Reshaping a minibinder around a leucine on a GIY-YIG domain

A leucine sits on a helix of the GIY-YIG domain-containing protein from an Acidobacteriota bacterium, offering a nonpolar surface among glutamates. Our starting design, a 92-residue minibinder, lays its sheet against that helix. All structures and effects described here come from computation, not experiment.

Target: MPFTGSGYAFDQATIATVYEVGAVYGLFKPSARAGWSDCLYVGKTDNLRRRLAEHLSNPPVAGATQFFAEVLASEQHRAEREAALLLEFQPPKNAGILVKHH

Starting binder: MILILAFEVSINNKRAYEILALKGARVFYSERRGKYYVIWFVDVDDDMSEKEKKRLANRILDRKLPELERRIRRKGVKNYSIPERYFISKDQ

Predicted complex (target, then binder):
């Protein structure tokens, strides 16, 4: 299941308004296909504002201009949701993917 | 650190969540991909190399695969496939 709602601008002014809460998030850029965004990175954090600020100053990927987030207080729920999002979007900078064997 | 291990499963059955719920697994359906994912979390040493993580992931999933297929077949499902497997190790 993809992120719900609209994306937010990935910039200092927007991040300053973000709460210090546990969340899963994605960094995105606009797609060539109108109305779509390409997922560049998925992560989880216990402090969304801090983590987004860290990424803005030291980006894990080039070209992100938007972020999406879902607030989740439970570390276990964040881990499960992050896994679902990583498998859903398969962003190029997240993790090694096993090639089918057999 | 935590590795995320997964099978991607193609199965058309109303009870797919129940059928795919092996011990310790989490199951979700991706509407975008039209597939189910059966996921395990594995705690590993923080200094494990990528080669070692890949090798461990394959060893675990190879052990899980016959169990998963046996469960699917015991529920009477004939038409299924497991086209892909994944491991994810977080870089952050």

That leucine is the target's Leu87. Mutations are always in the binder, and each variant is built on and compared with the reference, the best design up to that point.

We begin with Ile4Glu/Ser30Ala/Tyr37Leu. In the sheet, Ile4 rests on target Ala83, Ser30 hydrogen-bonds to target Glu88, and Tyr37 covers target Leu87. The variant scores far below the reference, with no reliable binding pose. A carboxylate against a nonpolar patch is a plausible cause, although the three changes cannot be separated.

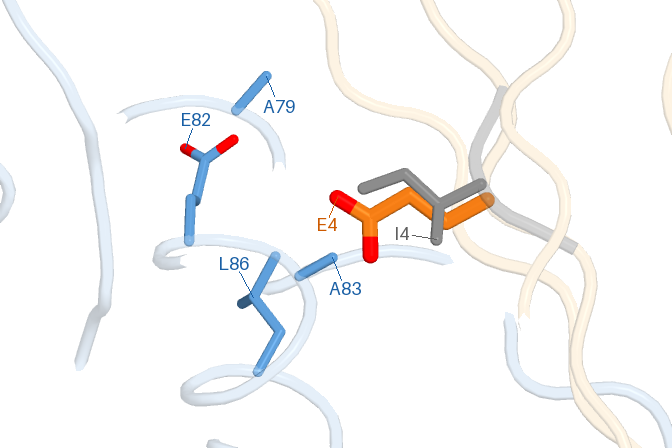
Ile4Glu overlaid on the reference pose near target Ala83 and Leu86, with the old side chain gray, the new one orange and target residues blue. Each close-up shows one of several predicted models, with close polar atoms joined by dashes; the text counts only contacts that most of the models share.

In Arg33Thr/Ser89Phe, the loop arginine being replaced hydrogen-bonds to the backbone of target Leu87 and Glu88 and leans on target Gln90; Ser89 has no lasting contact. The pair is predicted to be tolerated. Thr33 only grazes target Glu88 and Phe89 finds no partner on the target, suggesting that the arginine's bonds are dispensable here.

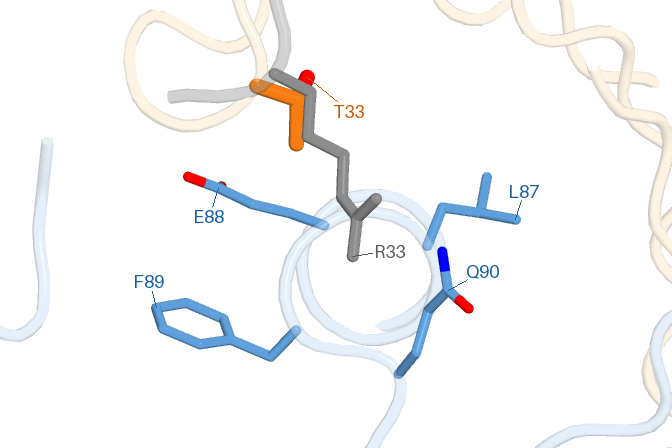
Arg33Thr beside target Leu87, Glu88 and Gln90.

Next comes Asn58His/Tyr86Met. Asn58, on a helix, brushes target Leu98 and His101, while Tyr86, on a strand, touches target Leu87, Gln90 and Ile97 and hydrogen-bonds to that glutamine. The variant scores level with the reference. Met86 retains only target Leu87, but His58 meets target Leu98 and backbone bonds form to target Asn94 and Val99, perhaps offsetting the loss.

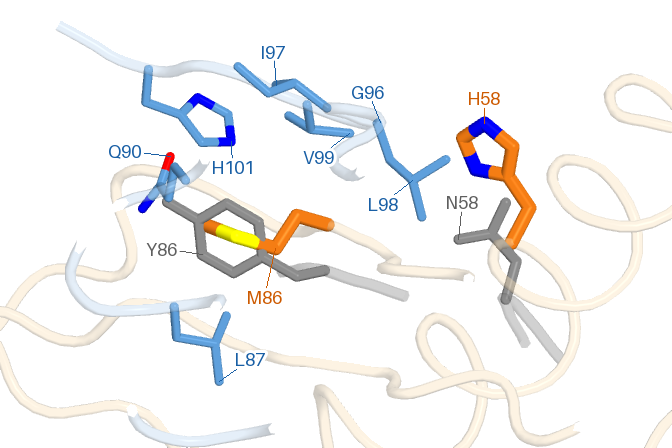
Tyr86Met and Asn58His with target Leu87, Gln90 and Leu98.

Arg33Gln/Phe87Gln/Gln92Tyr changes the loop arginine again, along with Phe87, which lies on target Leu98, and the terminal Gln92, which skims target Tyr41, Lys44 and Arg51. The predicted effect is neutral. Gln33 keeps a bond to the backbone of target Glu88, and Gln87 makes only faint contacts. Tyr92 may compensate by lying against target Lys44 and hydrogen-bonding to target Glu82.

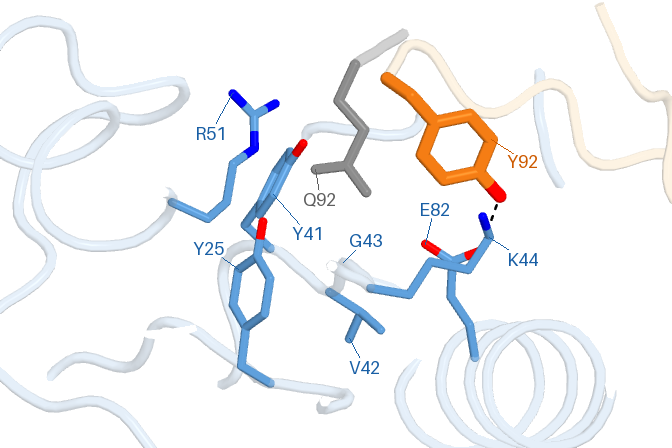
Gln92Tyr near target Lys44 and Glu82.

With Phe28Trp/Arg85Glu/Asp91Asn, we exchange a ring covering target Ala84 and Leu87, an arginine lying on target Leu98, and an aspartate without a steady partner. This variant underperforms in silico, and its placement is uncertain. The tryptophan could be too bulky, or the glutamate unwelcome near target Lys100.

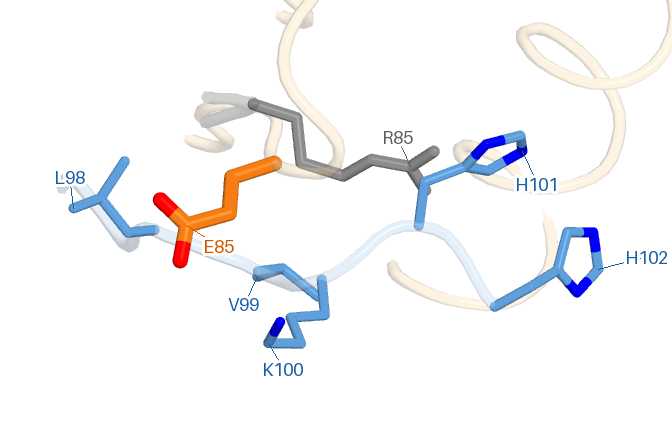
Arg85Glu near target Leu98 and Lys100.

Tyr80Asn/Lys90Arg/Gln92His alters loop residues. Tyr80 has no regular target contact, Lys90 lies on target Leu86 and forms a salt bridge with target Glu82, and Gln92 skims target Lys44. The combination scores above the reference and replaces it. Arg90 preserves the lysine's contacts, His92 settles against target Lys44, and Asn80 stays uninvolved. A better-seated tail may explain the gain, though no mutation is isolated.

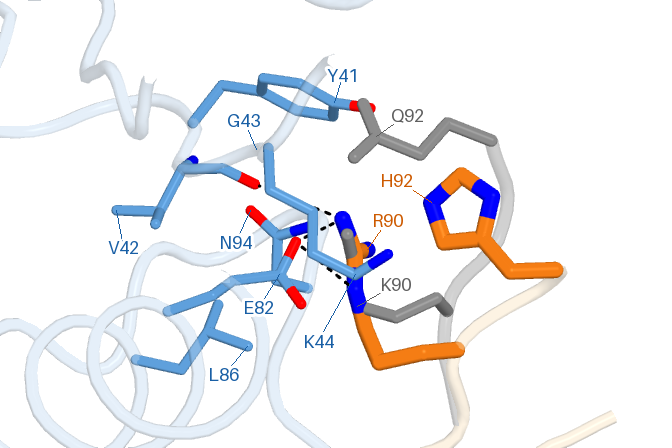
Lys90Arg and Gln92His with target Lys44, Glu82 and Leu86.

In this reference, Arg33 still bonds to the target's backbone, Asp62 forms a salt bridge with target Lys100, and Arg85 lies along target Leu98 and Lys100. Arg33Glu/Asp62Gly/Arg85Glu is predicted to be severely damaging, and no dependable pose emerges. Glu33 may be repelled by target Glu88, while glycine removes the salt bridge and could loosen its helix. Arg85Glu has now accompanied two uncertain poses, even though its charge should suit the nearby lysine.

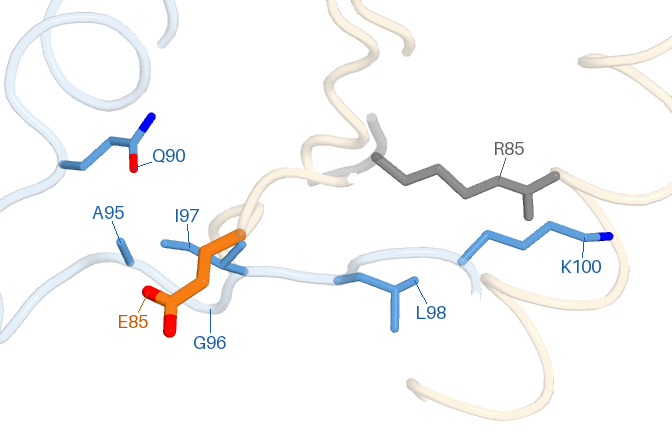
Arg85Glu overlaid on the reference pose, near target Leu98 and Lys100.

Ala57Gly/Arg90Leu trims a helix residue that grazes target Leu98 and replaces the arginine touching target Glu82 and Leu86. It scores below the reference. Gly57 loses its light contact, and Leu90 reaches only the glutamate, with no charge to pair with it. The missing salt bridge is a likely cost, possibly compounded by a more flexible helix.

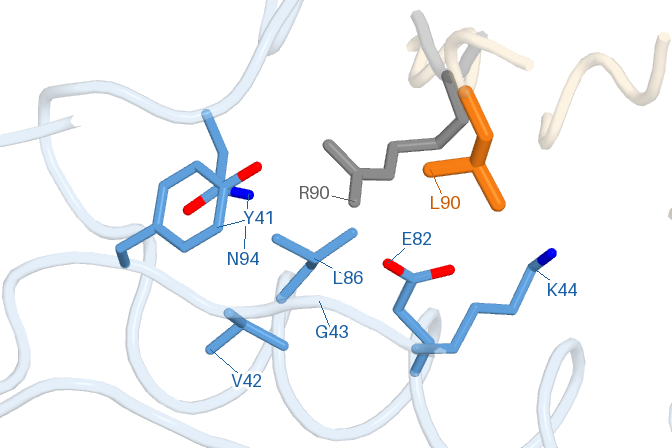
Arg90Leu beside target Glu82 and Leu86.

Two strand isoleucines change in Ile39Phe/Ile88Asn. Ile39 lightly touches target Ala83 and Leu87, and Ile88 nestles against target Leu86 and Leu87. The variant underperforms badly in silico. The binder shifts, and although Phe39 gains firmer contact with the helix, Asn88 hardly reaches target Leu86 and Asn94. A polar amide is probably a poor cover for two leucines.

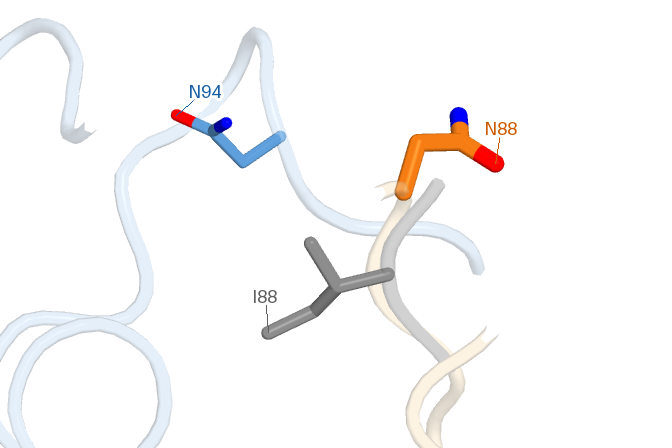
Ile88Asn near target Asn94, with the old binder overlaid on the new pose.

Ile39Val/Phe41Thr/His92Gln shortens Ile39 at the edge of target Leu87, removes the ring spanning target Ala79, Glu80 and Ala83, and reverts the histidine on target Lys44. The prediction is that this is damaging. Thr41 loses hold of the target, and Val39 and Gln92 make only glancing contacts. The target's small alanines may need a large side chain to reach them.

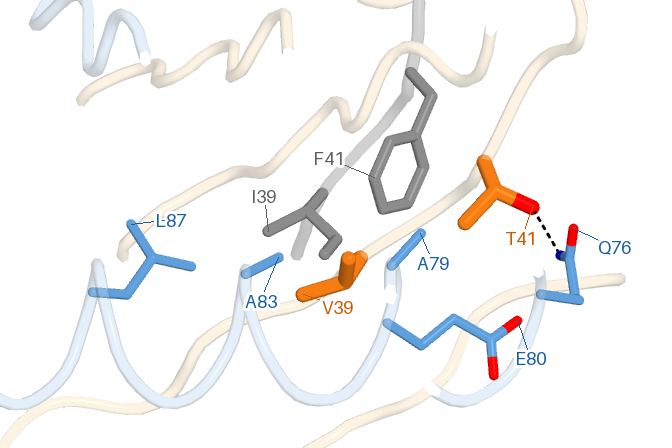
Phe41Thr and Ile39Val facing target Ala79, Glu80, Ala83 and Leu87.

In Glu31Asp/Arg32Leu/Arg85Gly, Glu31 starts without a stable contact, Arg32 touches target Phe89 and bonds to the backbone of target Glu88, and Arg85 makes a backbone bond with target Leu98. The result scores below the reference. Asp31 makes only weak contacts, and Leu32 keeps the packing but not the bond. Gly85 lets go of target Leu98 and neighboring Tyr86 loses contacts too, hinting at a loosened strand.

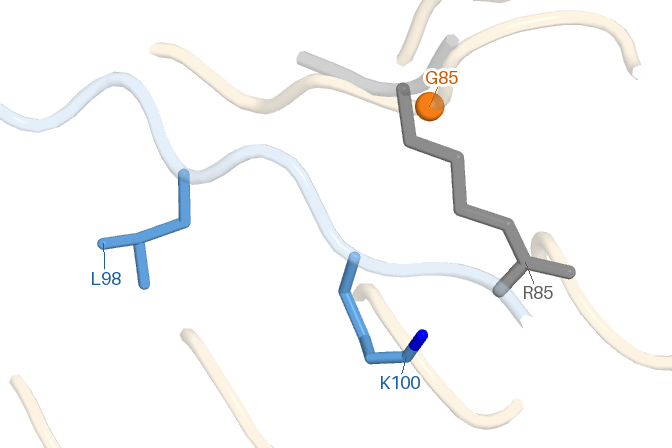
Arg85Gly with target Leu98 and Lys100.

Arg32Ala/Arg33Lys replaces both loop arginines that bond to the backbone at the end of the target helix. It underperforms the reference in silico. Ala32 scarcely reaches target Glu88, and Lys33 touches it without the old hydrogen bonds. Since other Arg33 replacements were tolerated, losing Arg32, or both together, is the likelier problem.

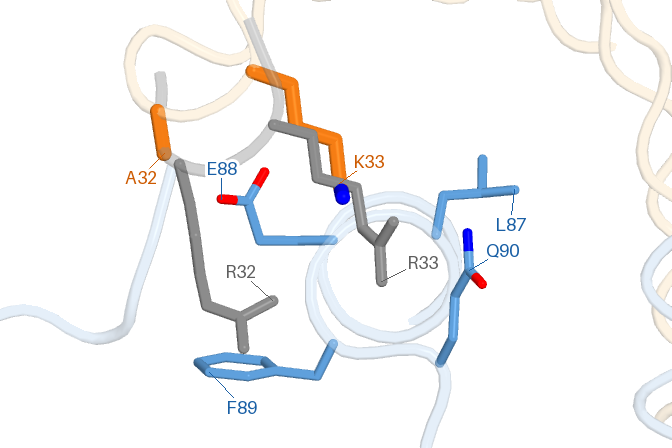
Arg33Lys and Arg32Ala beside target Glu88, Phe89 and Gln90.

Arg26Lys/Glu84Arg involves two strand residues: Arg26 forms a salt bridge with target Glu80, and Glu84 has no consistent contact. This pair is predicted to be advantageous and becomes the reference. Lys26 keeps the bridge, Arg84 has no steady partner, and Ile39 regains its packing on target Leu87. These small differences do not clearly explain the gain.

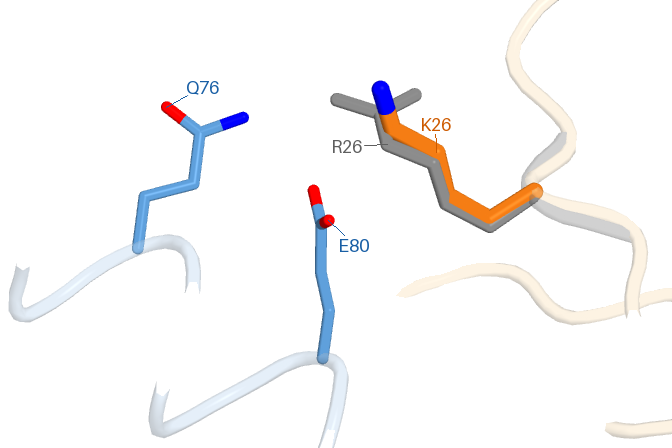
Arg26Lys with target Gln76 and Glu80.

Now consider Arg32Tyr/Ile88Val, where Arg32 rests on target Glu88 and Phe89, and Ile88 on target Leu86 and Leu87. The score falls far below the reference. Tyr32 retains only the glutamate, while Val88 touches target Leu86 and Asn94 but loses target Leu87. Even one carbon less may leave that leucine poorly covered.

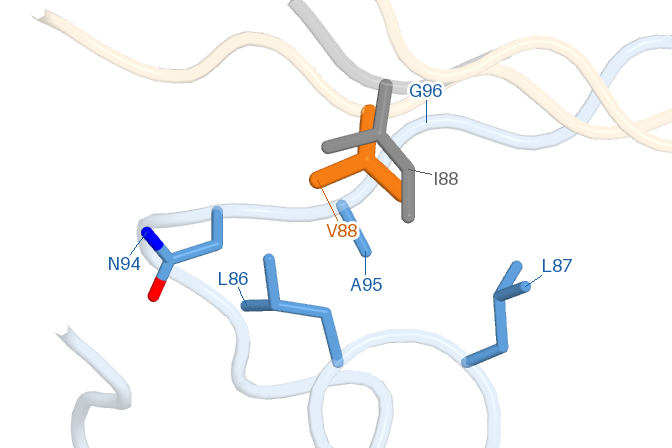
Ile88Val with target Leu86, Leu87 and Asn94.

Arg32Tyr/Ile82Ser repeats the change at the arginine on target Glu88 and Phe89, this time with a loop isoleucine that makes no steady contact. It underperforms in silico, though less severely. Tyr32 again misses target Phe89, Ser82 stays unengaged, and Arg33 loses its bond to the backbone of target Leu87. The comparison suggests that the tyrosine has a cost and that Ile88Val added to it.

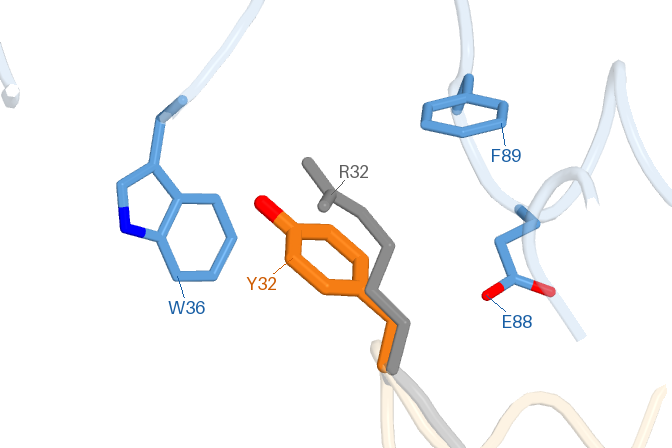
Arg32Tyr beside target Glu88 and Phe89.

In Phe28Met/Ser30Ala/Leu65Arg, the outgoing Phe28 covers target Ala84 and Leu87, Ser30 by now only brushes target Glu88, and Leu65 has no regular contact. The variant outperforms the reference in silico and is carried forward. The pose shifts: Met28 stretches across target Glu80, Ala83, Ala84 and Leu87, Ala30 fits against target Leu87 and Glu88, and the following loop reaches target Met1 and Pro2. Arg65 has no steady partner. A flexible chain beside a small one may let the sheet seat more closely, so Ser30Ala need not have been the trouble in the opening variant.

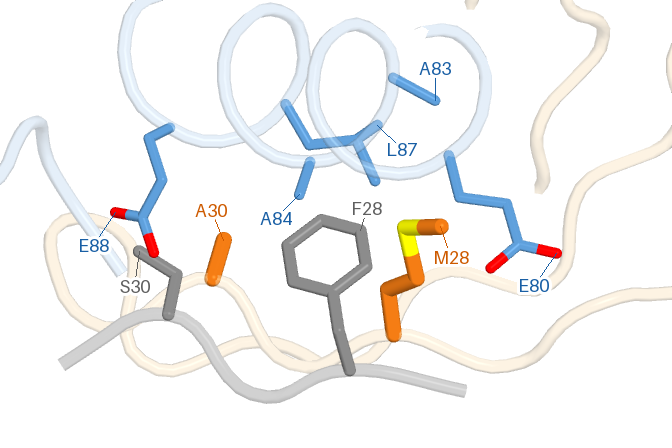
Phe28Met and Ser30Ala along target Glu80, Ala83, Ala84, Leu87 and Glu88.

Ala30Ser/Lys54Arg/Phe87Tyr reverts that alanine on target Leu87 and Glu88, changes a helix lysine on target Leu98, and adds a hydroxyl to a ring now lying among target Leu86, Leu87, Gln90 and Ala95. The predicted damage is large. Ser30 hydrogen-bonds to target Glu88 but gives up its packing, Arg54 moves to target Ile97, and Tyr87 trades target Gln90 for Asn94. Met28 also loses part of its reach, so the added polar groups may disturb a snug fit.

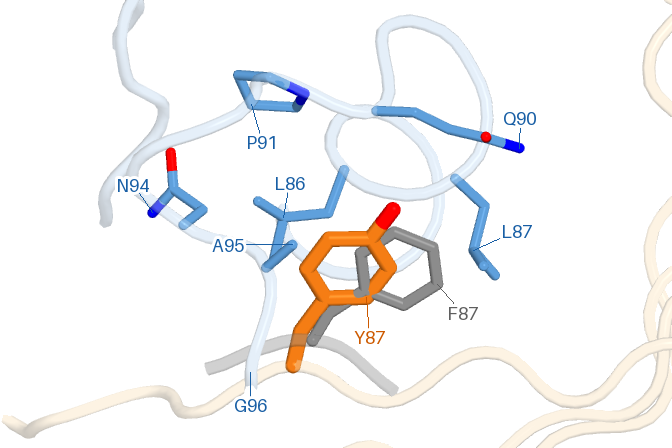
Phe87Tyr among target Leu86, Leu87, Asn94 and Ala95.

Tyr86Leu/Ser89Thr changes the strand where Tyr86 lies on target Gly96 and Leu98, with a backbone bond to the glycine, and Ser89 hydrogen-bonds to target Glu82. This scores far below the reference. In a shifted pose, Leu86 of the binder makes only fleeting contacts, and Thr89 bonds to the backbone of target Asn94 instead. The strand appears to slip, disturbing Met28 and Ala30 as well.

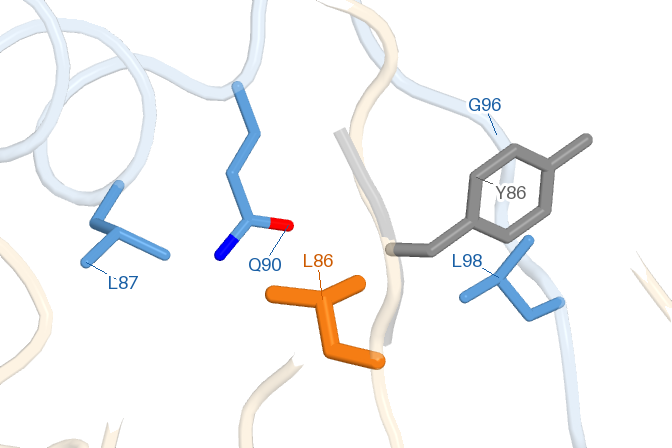
Tyr86Leu near target Gly96 and Leu98, with the old binder overlaid on the new pose.

For Tyr37Phe/Ile39Arg/Ser89Arg, both Tyr37 and Ile39 start on target Leu87, the tyrosine also hydrogen-bonds to target Gln90, and Ser89 bonds to target Glu82. The set is predicted to be highly damaging, leaving no trustworthy pose. Burying a charge against the leucine could be responsible, as could the lost hydroxyls or crowding at position 89.

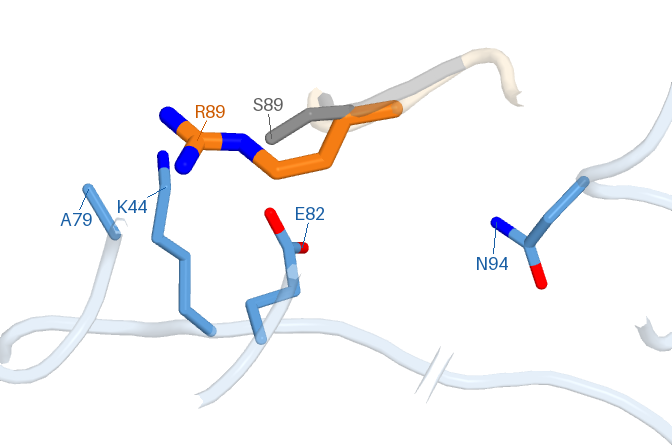
Ser89Arg overlaid on the reference pose, near target Lys44 and Glu82.

The best design therefore carries Arg26Lys/Phe28Met/Ser30Ala/Leu65Arg/Tyr80Asn/Glu84Arg/Lys90Arg/Gln92His. It scores far above the start, and its interface is predicted with confidence.

Final binder: MILILAFEVSINNKRAYEILALKGAKVMYAERRGKYYVIWFVDVDDDMSEKEKKRLANRILDRKRPELERRIRRKGVKNNSIPRRYFISRDH

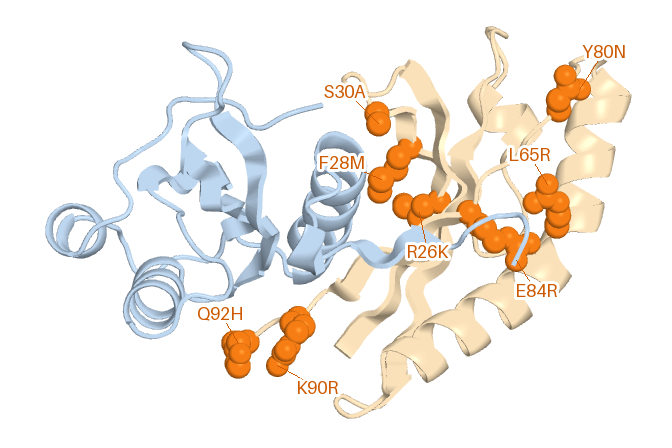
The final complex, with the target pale blue, the binder pale orange and side chains that differ from the start as orange spheres.

The predictions favor, above all, close nonpolar cover for target Leu87 and its neighbors Ala83, Ala84 and Leu86. The binder supplies it with flexible Met28, small Ala30, aliphatic Ile4 and Ile39, and aromatic Tyr37, Phe41 and Phe87. Beside that patch, they favor a strand running along target Asn94 to Leu98, with backbone bonds from binder Tyr86 and Ile88 and the tyrosine's ring on target Leu98.

Polar groups are favored around the rim. Binder Lys26 offers a positive charge to target Glu80, Arg32 reaches target Glu88 and Phe89, and the small hydroxyl of Ser89 meets target Glu82. In the tail, Asp91 pairs with target Lys44 and His92 bonds to target Arg51.

The predictions argue against charges in the nonpolar patch, shrinking binder Phe41 or Ile88, replacing Arg32, and glutamate or glycine at binder position 85. Because every variant combines mutations and the pose can move, these are tendencies, and each depends on how the rest of the binder sits.